Mutating a nanobody against a nucleoside diphosphate kinase regulator

The surface this nanobody covers is a patchwork of strands, loops and short stretches of helix, with nonpolar side chains lying among polar and charged ones. It belongs to a nucleoside diphosphate kinase regulator from the Parcubacteria group, and the sequence used may be a single domain of that protein.

Target: MNTIYITKNDYEKLMSLINEKSSYDEHDKNLLAELGRATIVASQEIPNDVITMNSLVIFSDTQSGNQLEYWLVFPEDADITQKKISIFSPIGCALLGYKIGDLIEVDIPGGKKKLKVEKILHQPEAEGNYE

Starting nanobody: EVQLLESGGGLVQPGGSLRLSCAASGRTISDYLLAWFRQAPGKERELVSEIDSGGSTEYADSVKGRFTISRDNSKNTLYLQMNSLKPEDTAVYYCNAYNWLRVYGDYYWGQGTLVTVSS

The two are predicted to dock like this:
Amino acid sequence: MNTIYITKNDYEKLMSLINEKSSYDEHDKNLLAELGRATIVASQEIPNDVITMNSLVIFSDTQSGNQLEYWLVFPEDADITQKKISIFSPIGCALLGYKIGDLIEVDIPGGKKKLKVEKILHQPEAEGNYE
Amino acid sequence: EVQLLESGGGLVQPGGSLRLSCAASGRTISDYLLAWFRQAPGKERELVSEIDSGGSTEYADSVKGRFTISRDNSKNTLYLQMNSLKPEDTAVYYCNAYNWLRVYGDYYWGQGTLVTVSS
């Protein structure tokens, strides 16, 4: 399993959002498991090559070679027409805390999609935004 | 909500051809991963073919070279052209649409269309 890193601010906000739910589905349980194994760091200390909340990420389907570009956002900001995917989507849930070069698997009805993190075009913490 | 309606199944002789269609209603499916599955009597449901939103395709080994998946986003419809049909292709064929970009995933199944290949 690859090591994942999450900022303390992101961890606390995600835990708050999950704790507001009246019931958890499989994706919620998976996100909780990822949060539970994450290395938590201060926002000033998160590596620049790690996906954080509100990052703009390029990743690829390793089988097709298709590249996908999305902002990883909190649910209130989600808007697929603006390329903003919620952390609670299957693909969003799988990306948080991974770094450039990592390989990630996402379950789909036909099996598993294998994704590669290609680039982070924008990471708030790398630009001095620690909120 | 998305509703998927399959059509085009039927009885065909070995070596014959059929074209399956799956019409989606309720929402455009242009950003969905689309797939055909099949289930023969007494067997598990298996992936036949899938096509992503960009048009990239994958096929089960057993159908490569004989089946062609395609999509027409303007008609909100998925197709499966099945050529050189064999008795082993006899199954109920299901359409699937899956959107991994939506909260909790968004997926739909059709009710299936029967394909029978026999002489």

All structures and outcomes here are computer predictions, and none is a measurement of binding. Residues are numbered sequentially along each chain, without an antibody numbering scheme. Each variant is compared with the parent sequence, meaning the best design so far. The starting nanobody has no reliable pose on the target, so its contacts cannot be assigned.

We begin in the nanobody's CDR1 with Asp31Gly, which removes a negatively charged side chain. Predicted affinity is lower. The pose remains uncertain, so no contact explains the result, and Asp31 stays.

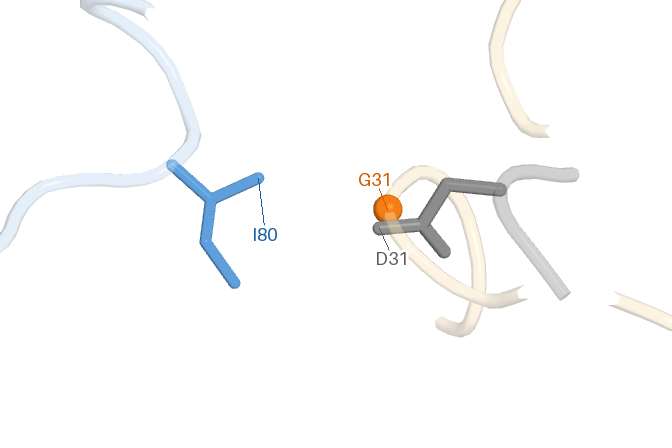
Asp31Gly near target Ile80, with the old side chain in gray, the new residue in orange and the target's residues in blue. In every panel, a dashed line is a polar contact in that particular model; some don't hold up in repeat predictions, and the text doesn't count them.

Leu101Glu puts a charge into CDR3 in place of a nonpolar side chain with no established partner. This variant scores below the parent and also lacks a dependable pose. Glutamate is costly to bury, which may matter if this position faces the target.

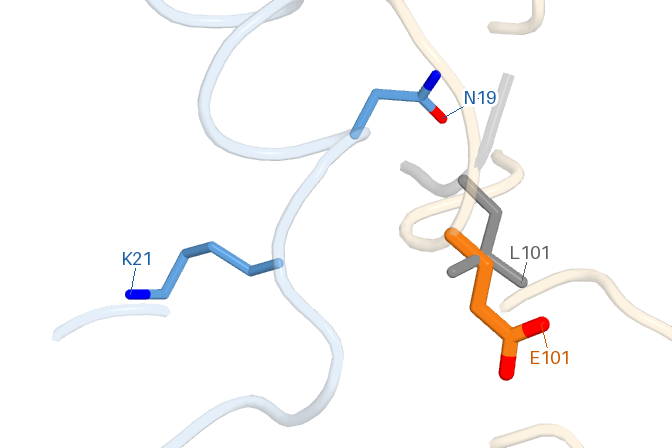
Leu101Glu with target Asn19 and Lys21, the old binder superimposed on the new pose.

Also in CDR3, Tyr104Phe keeps an aromatic ring but removes its hydroxyl. The mutation is expected to reduce affinity. Neither version is placed with confidence, so we cannot tell whether a hydrogen bond is lost.

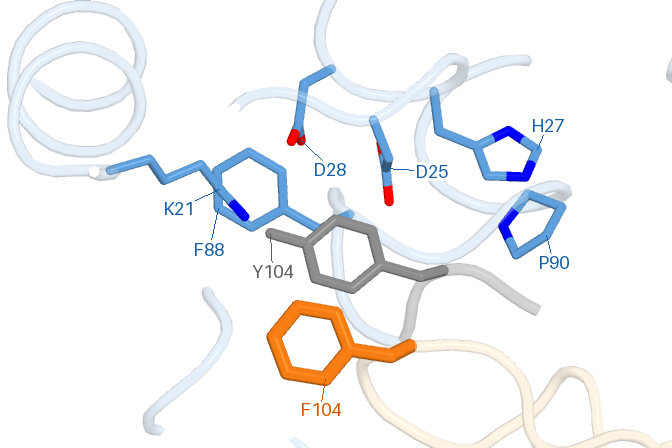
Tyr104Phe among target Lys21, Asp25, His27, Asp28, Phe88 and Pro90.

Trp100Pro exchanges the largest side chain in CDR3, its partners still unknown, for a small ring that constrains the backbone. The variant scores below the parent, with its placement unresolved. Proline offers less surface and has no backbone NH to donate, and either could be the cost.

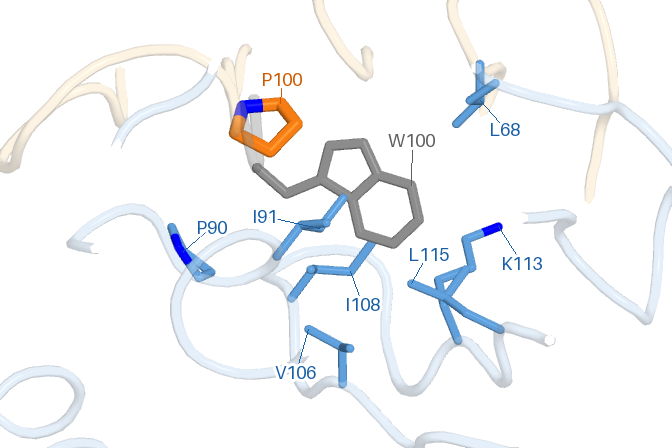
Trp100Pro with target Pro90, Ile91, Val106, Ile108, Lys113 and Leu115.

Leu101Pro makes the same substitution one residue along, again with no known contacts to compare. Predicted affinity drops, and no trustworthy pose appears. Proline may restrict the loop unfavorably. The starting sequence is still the parent.

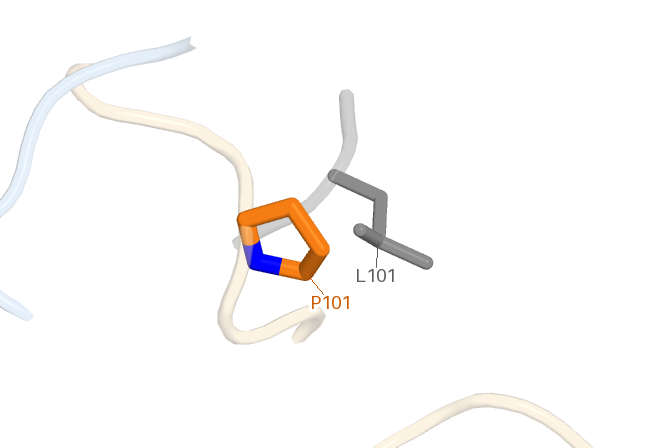
Leu101Pro, with the old binder superimposed on the new pose and no target residues drawn.

Val103Glu replaces a small, branched CDR3 residue, also without assigned contacts, with a longer acidic one. The modelled interface improves, and the nanobody now takes a confident pose. Glu103 hydrogen bonds to target Ser86 and rests against Ser86 and Phe88. Glutamate probably suits this spot because its carbon stem can lie beside the ring while its tip accepts a hydrogen bond, which valine's side chain cannot do. This variant becomes the parent.

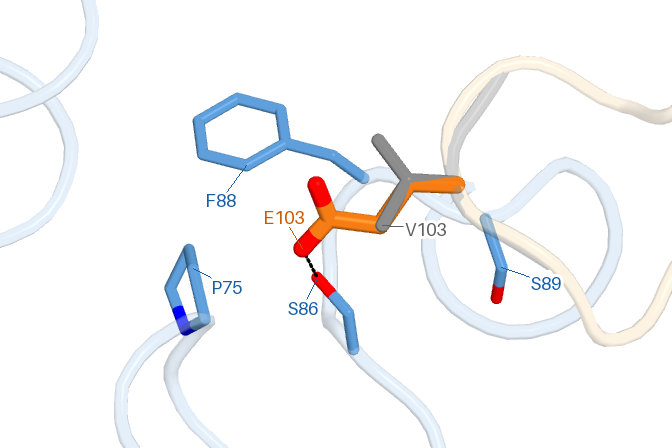
Val103Glu with target Pro75, Ser86, Phe88 and Ser89.

Tyr107Asn shrinks a CDR3 residue that makes no consistent contact with the target. Predicted affinity is much higher. Asn107 only grazes target Pro109, and the nanobody's Tyr104 stops touching target Asp25. These contacts do not explain so large a gain, though removing the ring may let the loop settle more comfortably. The parent now carries Val103Glu+Tyr107Asn.

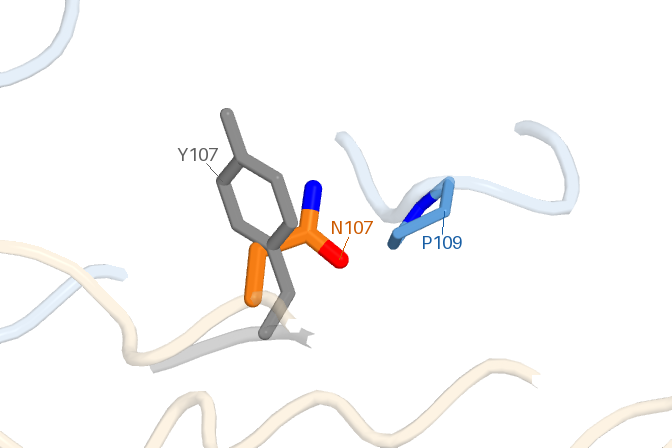
Tyr107Asn beside target Pro109.

In this parent, Tyr104 hydrogen bonds to target Lys21, lies against Lys21 and Phe88, and forms a backbone-to-backbone hydrogen bond with Phe88. Tyr104Val substitutes a short, branched side chain. The modelled interface deteriorates. Val104 holds no lasting contact, although the nanobody's Tyr98 gains a hydrogen bond to target His27. Valine seems to give up the tyrosine's interactions without enough in return, and the parent is kept.

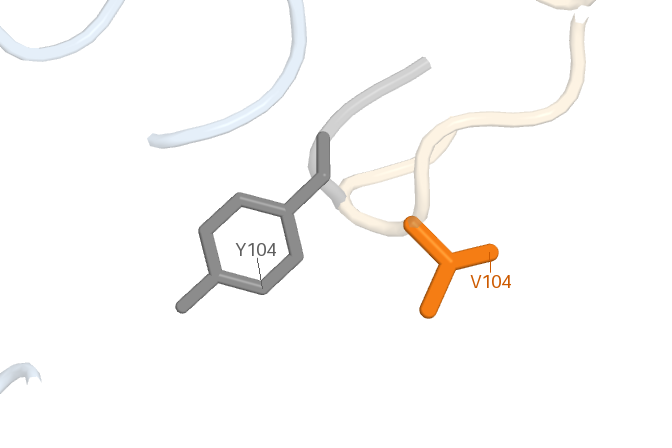
Tyr104Val, with the old binder superimposed on the new pose and no target residues drawn.

Asp52Tyr takes us to CDR2, where the aspartate hydrogen bonds to target Asn66 and sits close to the like-charged Asp61. This variant scores far below the parent. Tyr52 hydrogen bonds to target Asp61 and Lys113 and leans on Asn66, while nanobody Ser56 picks up target Asn66 and nanobody Asp31 reaches target Ile80. However, the nanobody's Leu33 and Leu47 lose their hold on target Ile108 and Gly110, and the backbone bond from Tyr104 to target Phe88 disappears. The bulky ring probably shifts the whole binder, so local gains come at a greater price elsewhere.

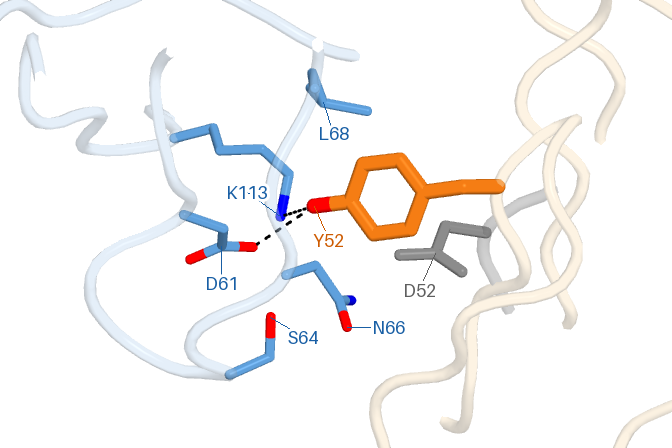
Asp52Tyr with target Asp61, Ser64, Asn66, Leu68 and Lys113.

Leu101 now has defined partners, nestling against target Tyr70 and Ile85, and Leu101Trp enlarges it. Predicted affinity falls sharply. The tryptophan keeps both partners and adds target Phe59, Leu68, Ile80 and Ile91, while the nanobody's neighboring Arg102 loses Ile80. Touching more residues need not mean fitting better, and the ring may crowd a space that leucine already fills adequately.

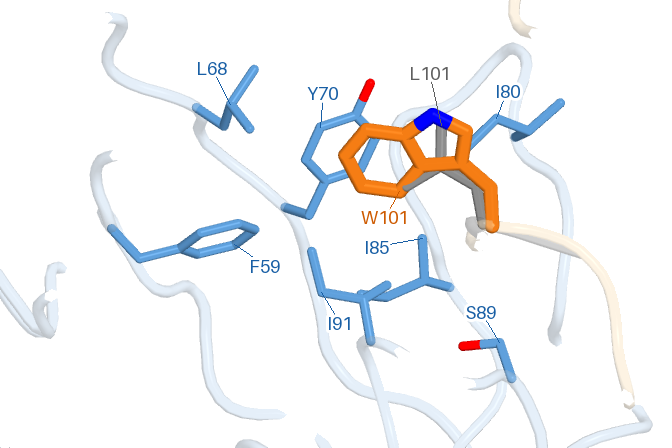
Leu101Trp among target Phe59, Leu68, Tyr70, Ile80, Ile85 and Ile91.

Leu101Arg offers the same two partners, Tyr70 and Ile85, a long, positively charged side chain. It is expected to reduce affinity. Arginine preserves the packing and adds a hydrogen bond to Tyr70, and nanobody Tyr104 touches target Asp25 again. The new bond probably fails to repay the cost of holding a charge in nonpolar surroundings. Leu101 stays.

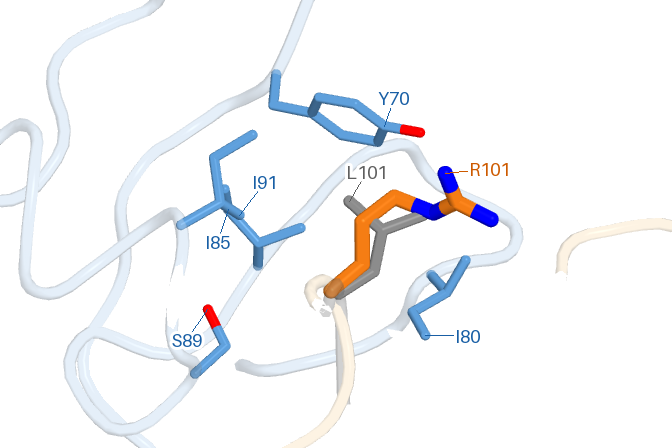
Leu101Arg with target Tyr70, Ile80, Ile85, Ser89 and Ile91.

Tyr98, near the beginning of CDR3, lies against Ile108 and Pro109 in a loop of the target. Tyr98Gln replaces its ring with a flexible polar chain. The modelled interface deteriorates markedly. Gln98 retains only Pro109, and the nanobody's Leu33 and Asn96 lose Ile108 and Pro109, respectively. Nanobody Trp100 trades target Val106 for Pro109, and Leu101 gains target Ile91. The spread of these changes suggests that the flat ring holds the target loop in place for several neighbors.

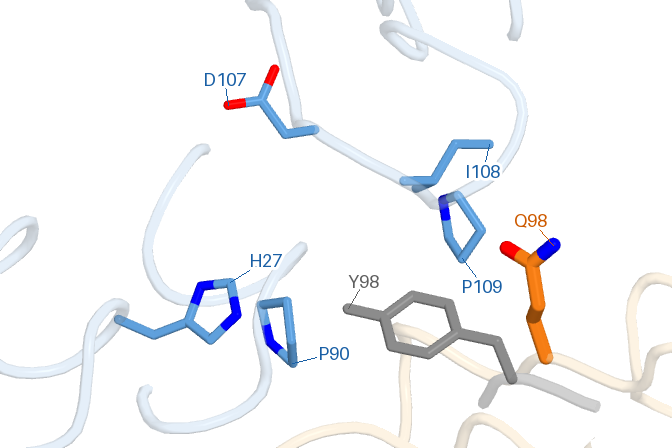
Tyr98Gln with target His27, Pro90, Asp107, Ile108 and Pro109.

Tyr98Pro removes the same aromatic support from Ile108 and Pro109 and also constrains the backbone. Predicted affinity is far lower, and the complex no longer has a reliable pose. As with glutamine, the missing ring is a likely cause, perhaps compounded by distortion of CDR3. Tyr98 is retained.

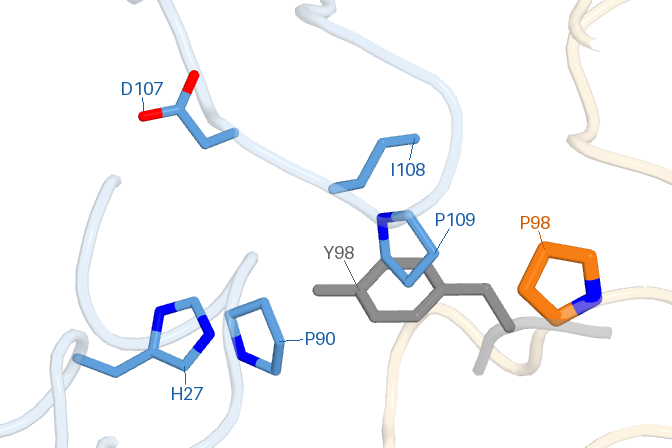
Tyr98Pro with target His27, Pro90, Asp107, Ile108 and Pro109.

Asp52Asn keeps the size of the residue that bonds to target Asn66 but removes its charge next to Asp61. The variant scores below the parent. Asn52 merely brushes Asn66, nanobody Leu33 loses target Ile108, and nanobody Tyr104 regains target Asp25. Both replacements at position 52 give up its hydrogen bond to Asn66, which suggests that this bond is worth more than relief from the nearby like charge. The parent is unchanged.

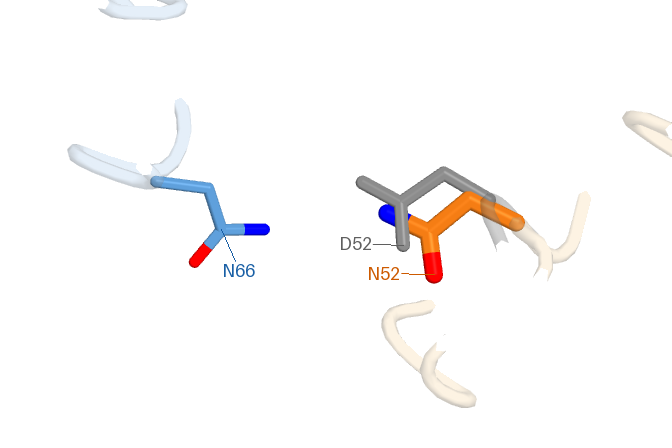
Asp52Asn beside target Asn66.

Tyr104Gly removes the entire side chain from the residue that engages target Lys21 and Phe88. This mutation is expected to enhance affinity. Gly104 makes only faint contact with target Asp25, Phe88 and Pro90, and nanobody Tyr98 gains a hydrogen bond to target His27. That bond also appears with valine, which scores below its parent, so it cannot be the whole explanation. Glycine may allow a loop shape that is difficult for tyrosine, phenylalanine or valine. The mutation is carried forward.

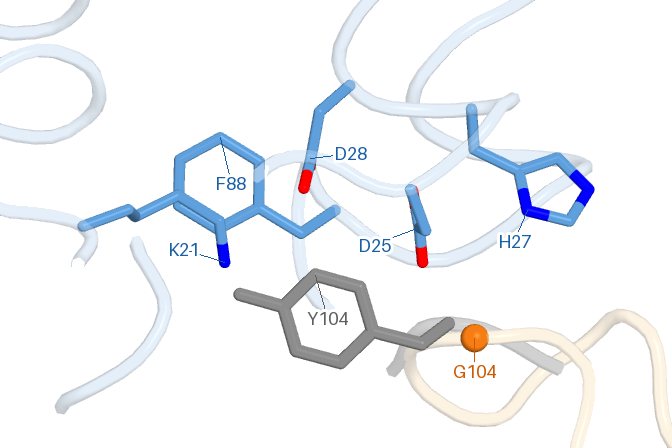
Tyr104Gly with target Lys21, Asp25, His27, Asp28 and Phe88.

The best design overall is Val103Glu+Tyr104Gly+Tyr107Asn. It has a confidently modelled interface and scores far above the starting nanobody.

Final nanobody: EVQLLESGGGLVQPGGSLRLSCAASGRTISDYLLAWFRQAPGKERELVSEIDSGGSTEYADSVKGRFTISRDNSKNTLYLQMNSLKPEDTAVYYCNAYNWLREGGDNYWGQGTLVTVSS

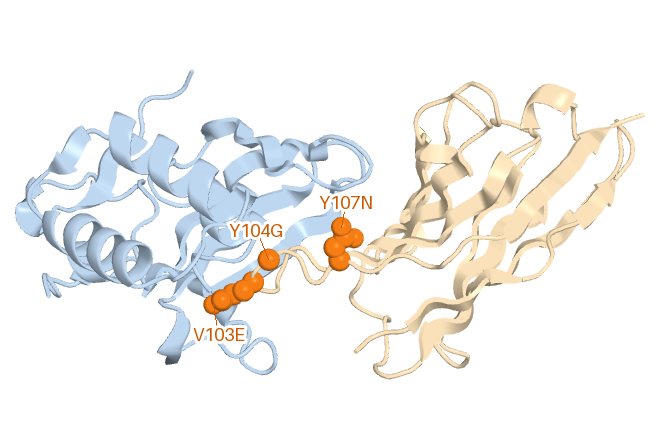
The final complex, with the target in pale blue, the nanobody in pale orange and the side chains that differ from the start as orange spheres.

The predictions favor a binder that grips the target's Ile108 to Gly110 loop and fits CDR3 onto the nonpolar surface beside it. An aromatic ring at nanobody position 98 covers Ile108 and Pro109, with Leu33, Asn96 and the framework's Phe37 and Leu47 also packed around that loop. Nanobody Trp100 spans target Pro90, Ile91, Val106, Lys113 and Leu115 and forms a backbone hydrogen bond with Ile91, although its only replacement was tested without a reliable pose. Position 101 favors a medium-sized nonpolar residue, leucine, against target Tyr70 and Ile85.

Among the polar contacts, the predictions favor nanobody Glu103 at target Ser86 and nanobody Asp52 at target Asn66. The nanobody's Glu50 and Glu58 form salt bridges with target Lys113 and its Arg102 rests on target Ile80, but no variant tests these three. Positions 104 and 107 do best with glycine and asparagine, which make little contact themselves. The changes to avoid are proline at 98, 100 or 101, loss of the ring at 98, charge or extra bulk at 101, valine at 104, and a bulky or neutral substitute for Asp52.